# Side-chain choices in a minibinder against a DUF4325 protein

The target was a DUF4325 domain-containing protein from Geodermatophilus.

Target sequence: MTVPAVLPPIEVPQLSGGRERARALVDGLADRMGGATIVVDFRRMVAGTPSFADELVTRVLVDGGAALLRAEHVSREFGEYLLEAARDHGVAERLQTA

Starting minibinder sequence: MTKEEYTAEAKRILAAMVDLGQAIVDAPNPSRESIARFATTHVILVRSFDAIIDKVLEEKQERHRETAQLLSDFIAEEWRMAMQ

This is the structural model for those sequences.
């Protein structure tokens, strides 16, 4: 009997910039992403950069193999960065913004 | 430089603005020298961004400007708070 893995939402920092910050945020979860829904909570974020968005999408959807990345409480502006990154990597169908 | 190269440079400048904002947050009682360095760095980053943003891929210009404005507003507000 298999219990579905449920991961708590990942909270992003107030300033979400640069690829290193994105990597540090998610690298500890890499072995638990495959087939999972990964929820990222953007309530704390004041500003985020396109390189942070691209690295987050890459690590979660491309390298991690998550079935779904769900971005909650994301601004329109940053949500567009995430969508652009997901389109660039061919994984837009596995991204939700809210 | 190509539009793609300018776009990459704009992204690097935005990341550097994040680093500046974080450095200000991490230094709650900065020396006079640190204050001058932060202010100078802020001006340089804004000028560098403004010098190239019109050469970035057209479809990315508005969004990158919006991010730069959010970062610049954050940095300015941290300065205002630090001077109280």
């Amino acid at each position: 009997m298999t219990v579905p893995a449920v991961l708590p939402p990942i909270e992003v920092p107030q300033l979400s910039g640069g690829r290193e910050r994105a990597r540090a945020l998610v690298d500890g979860l890499a072995d638990r992403m495959g087939g999972a829904t990964i929820v990222v909570d953007f309530r704390r974020m004041v500003a985020g950069t396109p390189s942070f968005a691209d690295e987050l999408v890459t690590r979660v959807l491309v390298d991690g193999g998550a079935a779904l990345l769900r971005a909650e409480h994301v601004s329109r502006e940053f949500g567009e960065y995430l969508l652009e990154a997901a389109r660039d990597h061919g994984v837009a169908e596995r991204l939700q913004t809210a | 430089m190509t539009k793609e190269e300018y776009t990459a440079e704009a992204k690097r400048i935005l990341a550097a603005m994040v680093d500046l904002g974080q450095a200000i947050v991490d230094a709650p009682n900065p020396s006079r020298e640190s204050i001058a360095r932060f202010a100078t760095t802020h001006v340089i980053l804004v000028r560098s961004f403004d010098a190239i943003i019109d050469k970035v891929l057209e479809e990315k210009q508005e969004r990158h400007r919006e991010t730069a404005q959010l970062l610049s507003d954050f940095i300015a507000e941290e300065w205002r708070m630090a001077m109280q």

All structures and binding effects described here were computed, and none was measured.

## 1. Candidate R63E

After R63E, the binder showed a large loss in predicted affinity relative to the parent sequence, at this point the starting design. Arg63, on binder helix 3, had packed against the target's Glu80 and Tyr81, made a backbone hydrogen bond with Tyr81 and formed a salt bridge with Glu84. The mutant could not be placed reliably, probably because these target glutamates repelled the new negative charge.

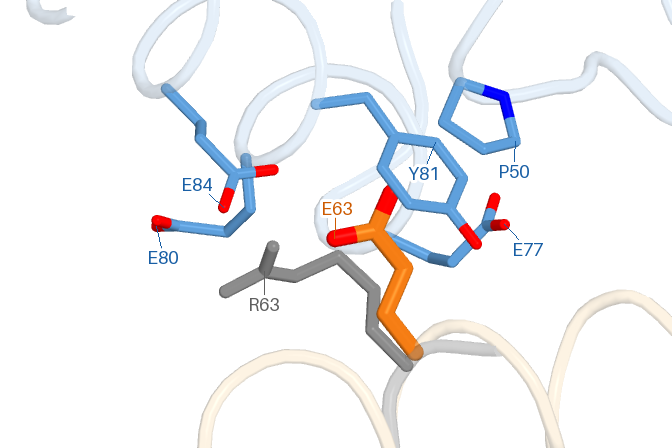
R63E overlaid on the parent pose, with the old side chain gray, the new one orange, and target residues including Glu80, Tyr81 and Glu84 blue. The close-ups each come from a single predicted structure, whose polar contacts are dashed; the discussion ignores those that don't recur across predictions.

## 2. Candidate V18T

When V18T was modelled, it came out far behind the parent sequence. Val18, on binder helix 1, had rested against the target's Leu15 and Gly17, whereas threonine gave no dependable complex. The two side chains are nearly the same size, so the likely cost was putting a hydroxyl where a nonpolar methyl group had been.

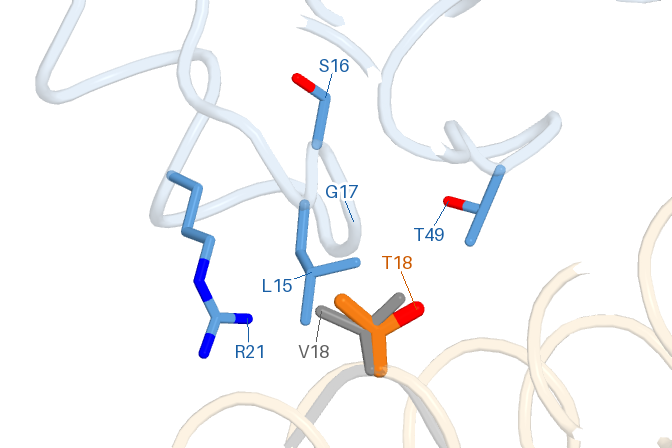
V18T overlaid on the parent pose, near target Leu15, Gly17 and Arg21.

## 3. Candidate E66Q

With E66Q, predicted binding went down sharply from that of the parent sequence. Glu66, on binder helix 3, had formed a salt bridge with the target's Arg76 and packed against Glu77. Glutamine may have given up the charge pairing while offering nothing in return, but its bound structure was too uncertain to confirm this.

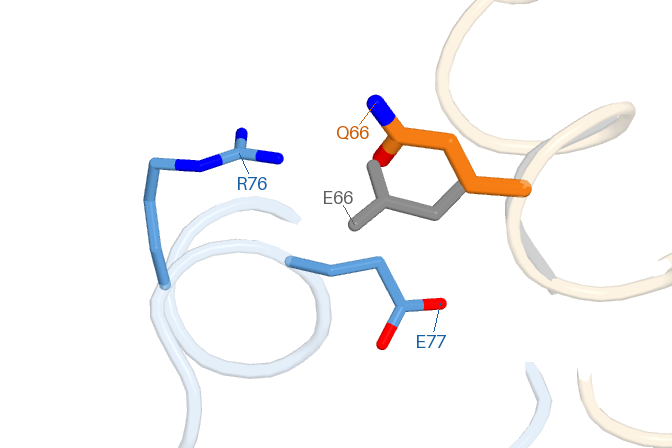
E66Q overlaid on the parent pose, near target Arg76 and Glu77.

## 4. Candidate F74I

F74I was computed to be a large regression from the parent sequence. Phe74, on binder helix 3, had lain against the target's Leu15 and Val46. No convincing binding arrangement emerged with isoleucine. It is also hydrophobic, which suggested that this patch needed the reach or broad face of an aromatic ring.

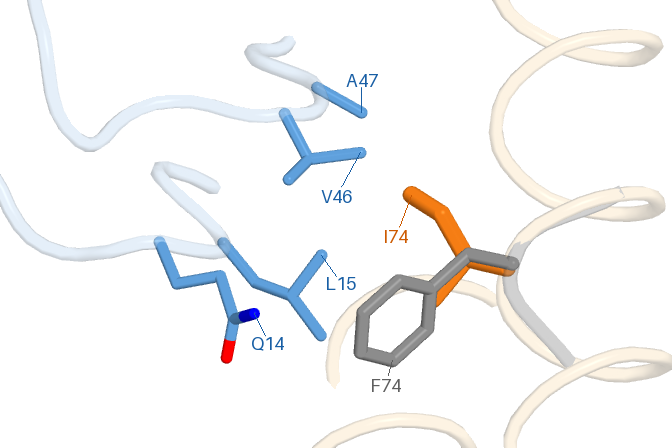
F74I overlaid on the parent pose, near target Leu15 and Val46.

## 5. Candidate H64Y

Predicted binding after H64Y was stronger than that of the parent sequence. His64, on binder helix 3, had packed against the target's Pro50 and Tyr81 and hydrogen-bonded to the latter. Tyrosine kept the packing without the hydrogen bond, and binder Val18 gained contact with target Arg21. The larger ring plausibly covered the two target rings better. H64Y was carried forward.

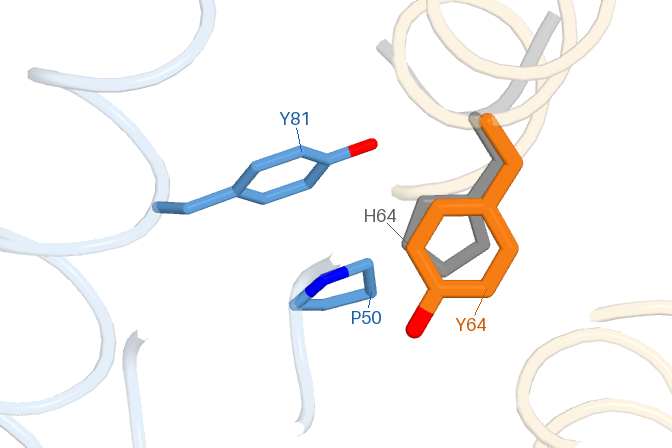
H64Y beside target Pro50 and Tyr81.

## 6. Candidate Y64K

The binder with Y64K was predicted to underperform the new parent sequence by a wide margin. Tyr64 had sat against the target's Pro50 and Tyr81, but with lysine the binder's placement became uncertain. A flexible, charged chain was presumably a poor substitute for a flat ring on this largely nonpolar surface.

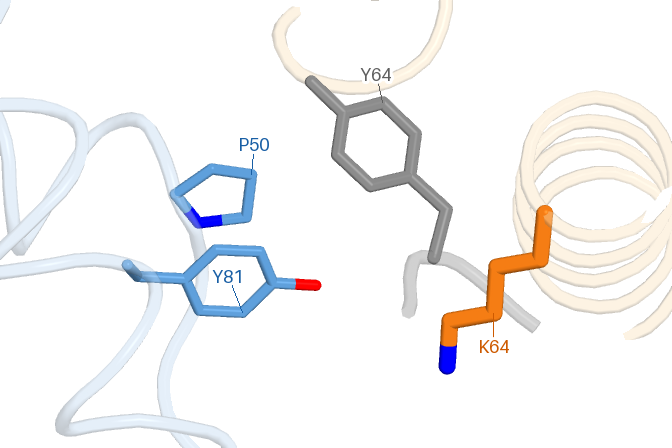
Y64K overlaid on the parent pose, near target Pro50 and Tyr81.

## 7. Candidate Y64L

After Y64L, the binder showed a loss in computed affinity relative to the parent sequence. Leucine only grazed the target's Pro50 and Tyr81, where tyrosine had made close contact. The penalty was smaller than for lysine, suggesting that nonpolar character helped but could not replace the ring's size and shape. Tyr64 stayed.

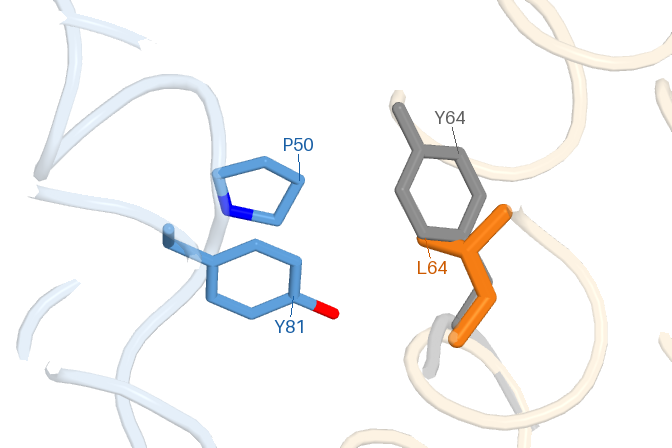
Y64L beside target Pro50 and Tyr81.

## 8. Candidate V18Y

V18Y came out far behind the parent sequence in the predictions. The binder's Val18 had fitted against the target's Leu15, Gly17 and Arg21, and the tyrosine variant yielded no trustworthy complex. Packing beside a glycine brings a side chain close to the target backbone, so there was probably too little room for a rigid ring.

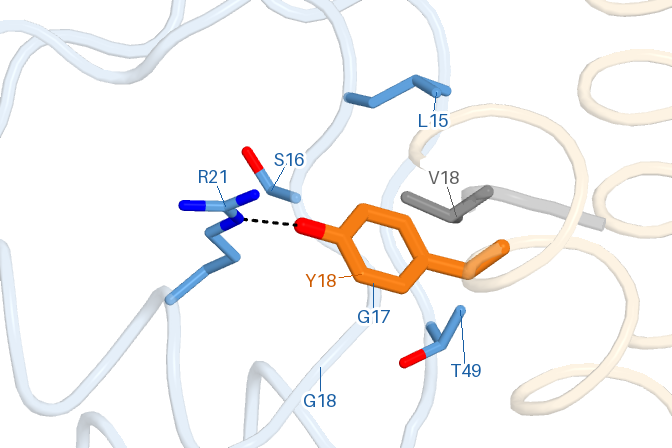
V18Y among target residues including Leu15, Gly17 and Arg21.

## 9. Candidate T67V

With T67V, expected binding fell far below that of the parent sequence. Thr67, on binder helix 3, had hydrogen-bonded to the target's Tyr81, while the mutant had no well-defined bound position. Valine keeps threonine's shape but lacks its hydroxyl, which pointed to the hydrogen bond as the important feature.

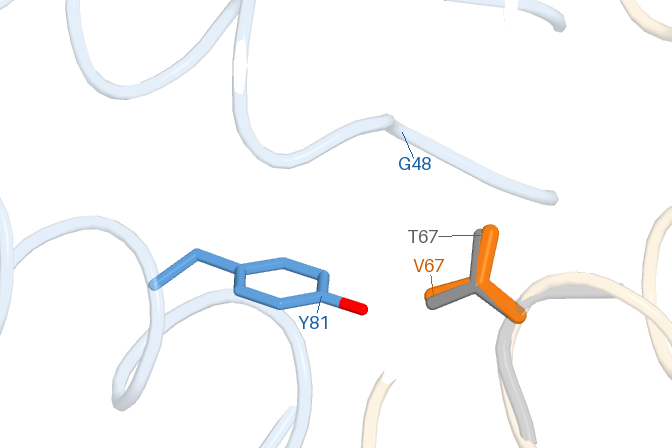
T67V overlaid on the parent pose, near target Gly48 and Tyr81.

## 10. Candidate E66I

E66I was a predicted improvement on the parent sequence. In this parent, which carried Tyr64, binder Glu66 no longer paired with target Arg76 and lay close to the like charge of target Glu77. Isoleucine kept the packing against Glu77 and presumably relieved the repulsion. Glutamine had also removed the charge, but it was polar and had been tried while the salt bridge was still present. A residue's value can thus depend on its neighbours. E66I was carried forward.

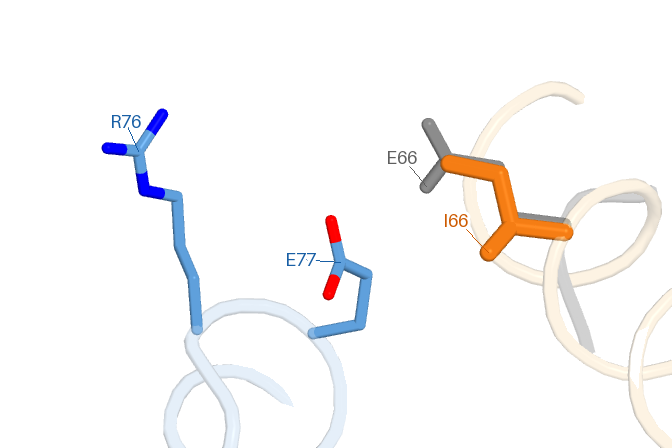
E66I beside target Arg76 and Glu77.

## 11. Candidate L71M

Modelled binding after L71M was much weaker than that of the parent sequence. Leu71, on binder helix 3, had packed against Ala47 in a target strand. Methionine also reached target Gly48 and Thr49, but binder Leu14 lost contact with target Pro50. The longer chain may have disturbed the seating of helix 1, although the contacts did not fully explain so large a loss.

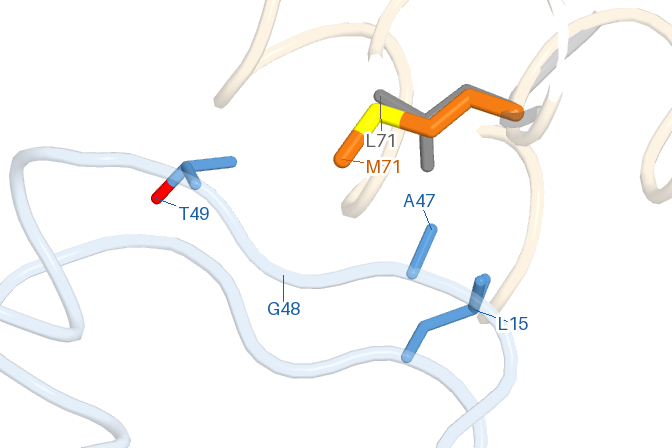
L71M beside target Ala47, Gly48 and Thr49.

## 12. Candidate A15D

The binder with A15D was predicted to outbind the parent sequence. Ala15, on binder helix 1, had scarcely reached the target's Gly18 and Thr49. Aspartate packed against Gly18 and hydrogen-bonded to its backbone, as well as to target Thr49 and Ser51. Its short carboxylate appeared to suit a cluster of donors that alanine could not use. A15D was carried forward.

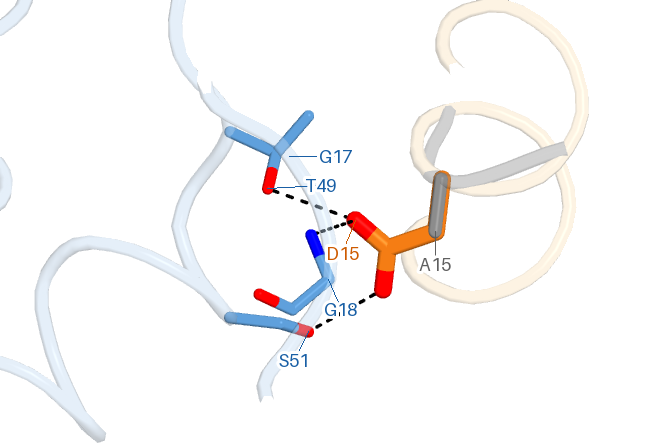
A15D beside target Gly18, Thr49 and Ser51.

## 13. Candidate F74W

After F74W, the binder showed about the same predicted affinity as the parent sequence. Tryptophan covered the target's Leu15 and Val46 as phenylalanine had, and binder Leu14 gained contact with target Thr49. Either aromatic side chain seemed sufficient for this patch, and Phe74 was retained.

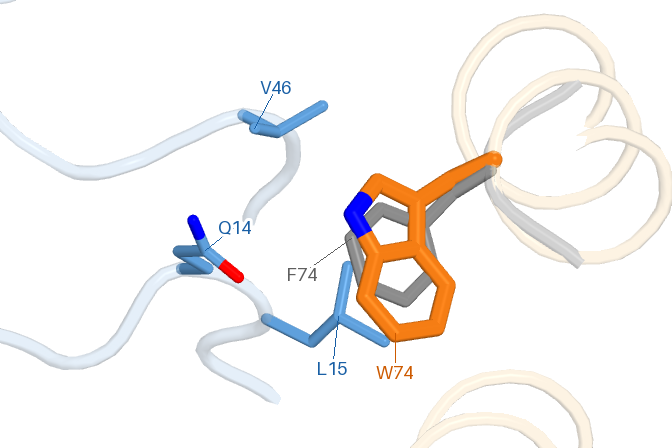
F74W beside target Gln14, Leu15 and Val46.

## 14. Candidate D15L

When D15L was modelled, it came out behind the parent sequence. Leucine touched the target's Gly17 and Gly18 but could not make aspartate's hydrogen bonds to Gly18, Thr49 and Ser51. Binder Leu14 also lost its packing with target Pro50, as did binder Val18 with target Leu15 and Arg21. A regained salt bridge from binder Arg63 to target Glu84 apparently did not compensate, and Asp15 stayed.

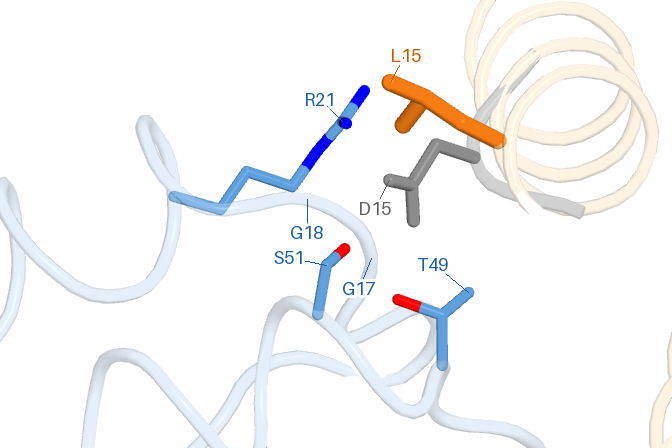
D15L beside target Gly17, Gly18, Thr49 and Ser51.

## 15. Candidate D19E

With D19E, predicted binding stayed near that of the parent sequence. Both acids formed a salt bridge from binder helix 1 to the target's Arg21, suggesting that charge mattered more than length. Binder Gln22 replaced Val18 in packing against that arginine, and binder Leu14 picked up target Thr49. Asp19 was kept.

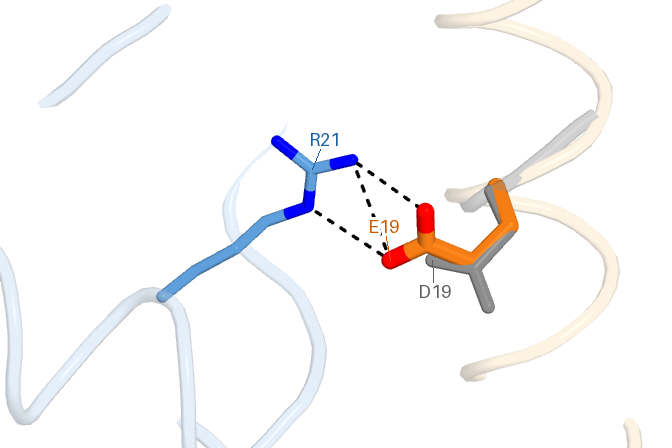
D19E beside target Arg21.

## 16. Candidate V18L

V18L brought essentially no computed change from the parent sequence. Leucine kept valine's contacts with the target's Leu15, Gly17 and Arg21 and added Ser16 and Thr49, while binder Asp15 shifted its packing from target Gly18 to Thr49. The site seemed to accept a somewhat larger aliphatic group without rewarding it, and Val18 remained.

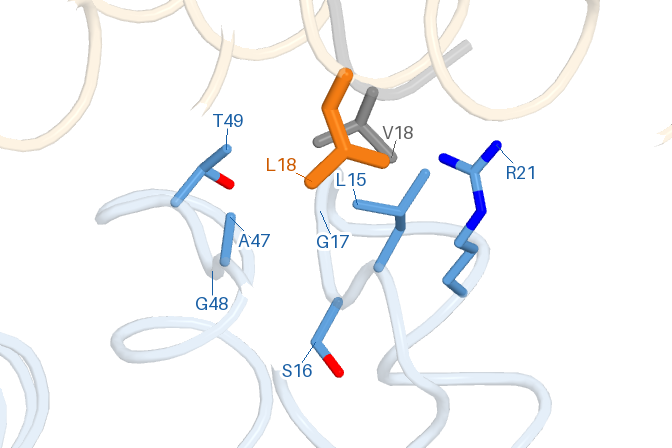
V18L among target Leu15, Ser16, Gly17, Arg21 and Thr49.

## 17. Candidate L70V

Predicted binding after L70V was about the same as for the parent sequence. Leu70, on binder helix 3, had only brushed the target's Val46 and Ala47, whereas valine packed against both. Valine's lower preference for helices may have offset the closer fit, but the contacts alone gave no explanation. Leu70 was kept.

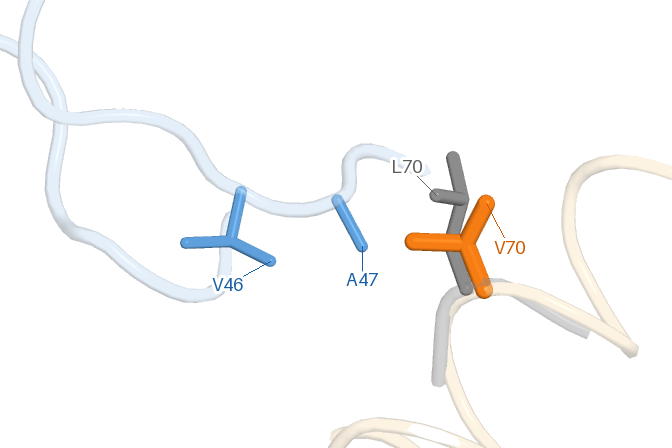
L70V beside target Val46 and Ala47.

## 18. Candidate K60R

The binder with K60R roughly matched the parent sequence in predicted affinity. Lysine and arginine each formed a salt bridge from binder helix 3 to the target's Glu84, so either positive group appeared adequate. Lys60 was retained.

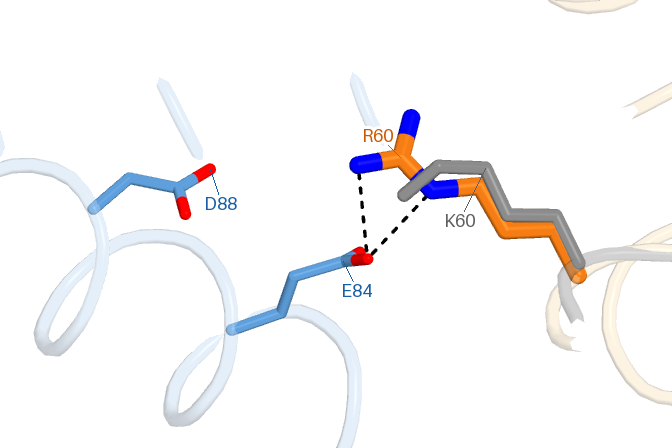
K60R beside target Glu84 and Asp88.

## The best design and what the target wants

The best design combined H64Y, E66I and A15D. It had a confidently modelled interface and was predicted to bind far better than the starting design.

Final sequence: MTKEEYTAEAKRILDAMVDLGQAIVDAPNPSRESIARFATTHVILVRSFDAIIDKVLEEKQERYRITAQLLSDFIAEEWRMAMQ

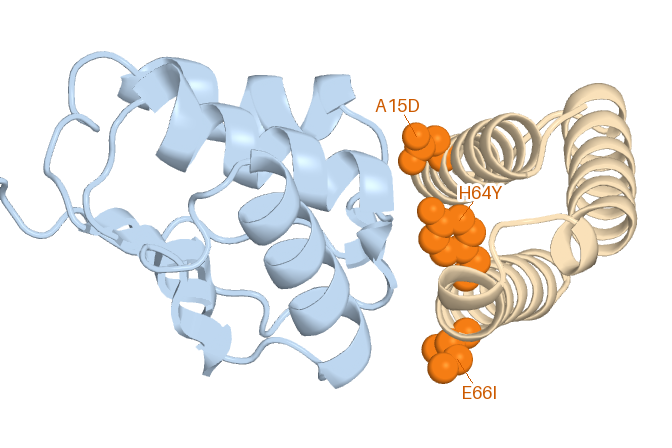
The whole final complex, with the target pale blue, the binder pale orange and the side chains that differ from the start as orange spheres.

On binder helix 1, the predictions favored aspartate at position 15, hydrogen-bonded to the target's Gly18, Thr49 and Ser51. They also favored valine or leucine at 18, against target Leu15 and Gly17, and accepted either acid at 19, opposite target Arg21.

On binder helix 3, they favored three residues around the target's Tyr81: arginine at 63 beside the acidic helix surface, tyrosine at 64 reaching across to target Pro50, and threonine at 67 supplying a hydrogen bond. With Tyr64 present, isoleucine at 66 suited target Glu77 better than an acid did. Leucine at 71 and phenylalanine or tryptophan at 74 covered the target's nonpolar Leu15, Val46 and Ala47. Position 60 accepted lysine or arginine, and position 70 leucine or valine.

The predictions argued against an acid at binder position 63, a polar or bulky aromatic residue at 18, leucine at 15, methionine at 71 and, in the starting background, glutamine at 66. They also penalized removing the rings at 64 and 74 or the hydroxyl at 67. Overall, they favored side chains matched in shape and polarity to their own patch of the target, and touching more residues was not enough.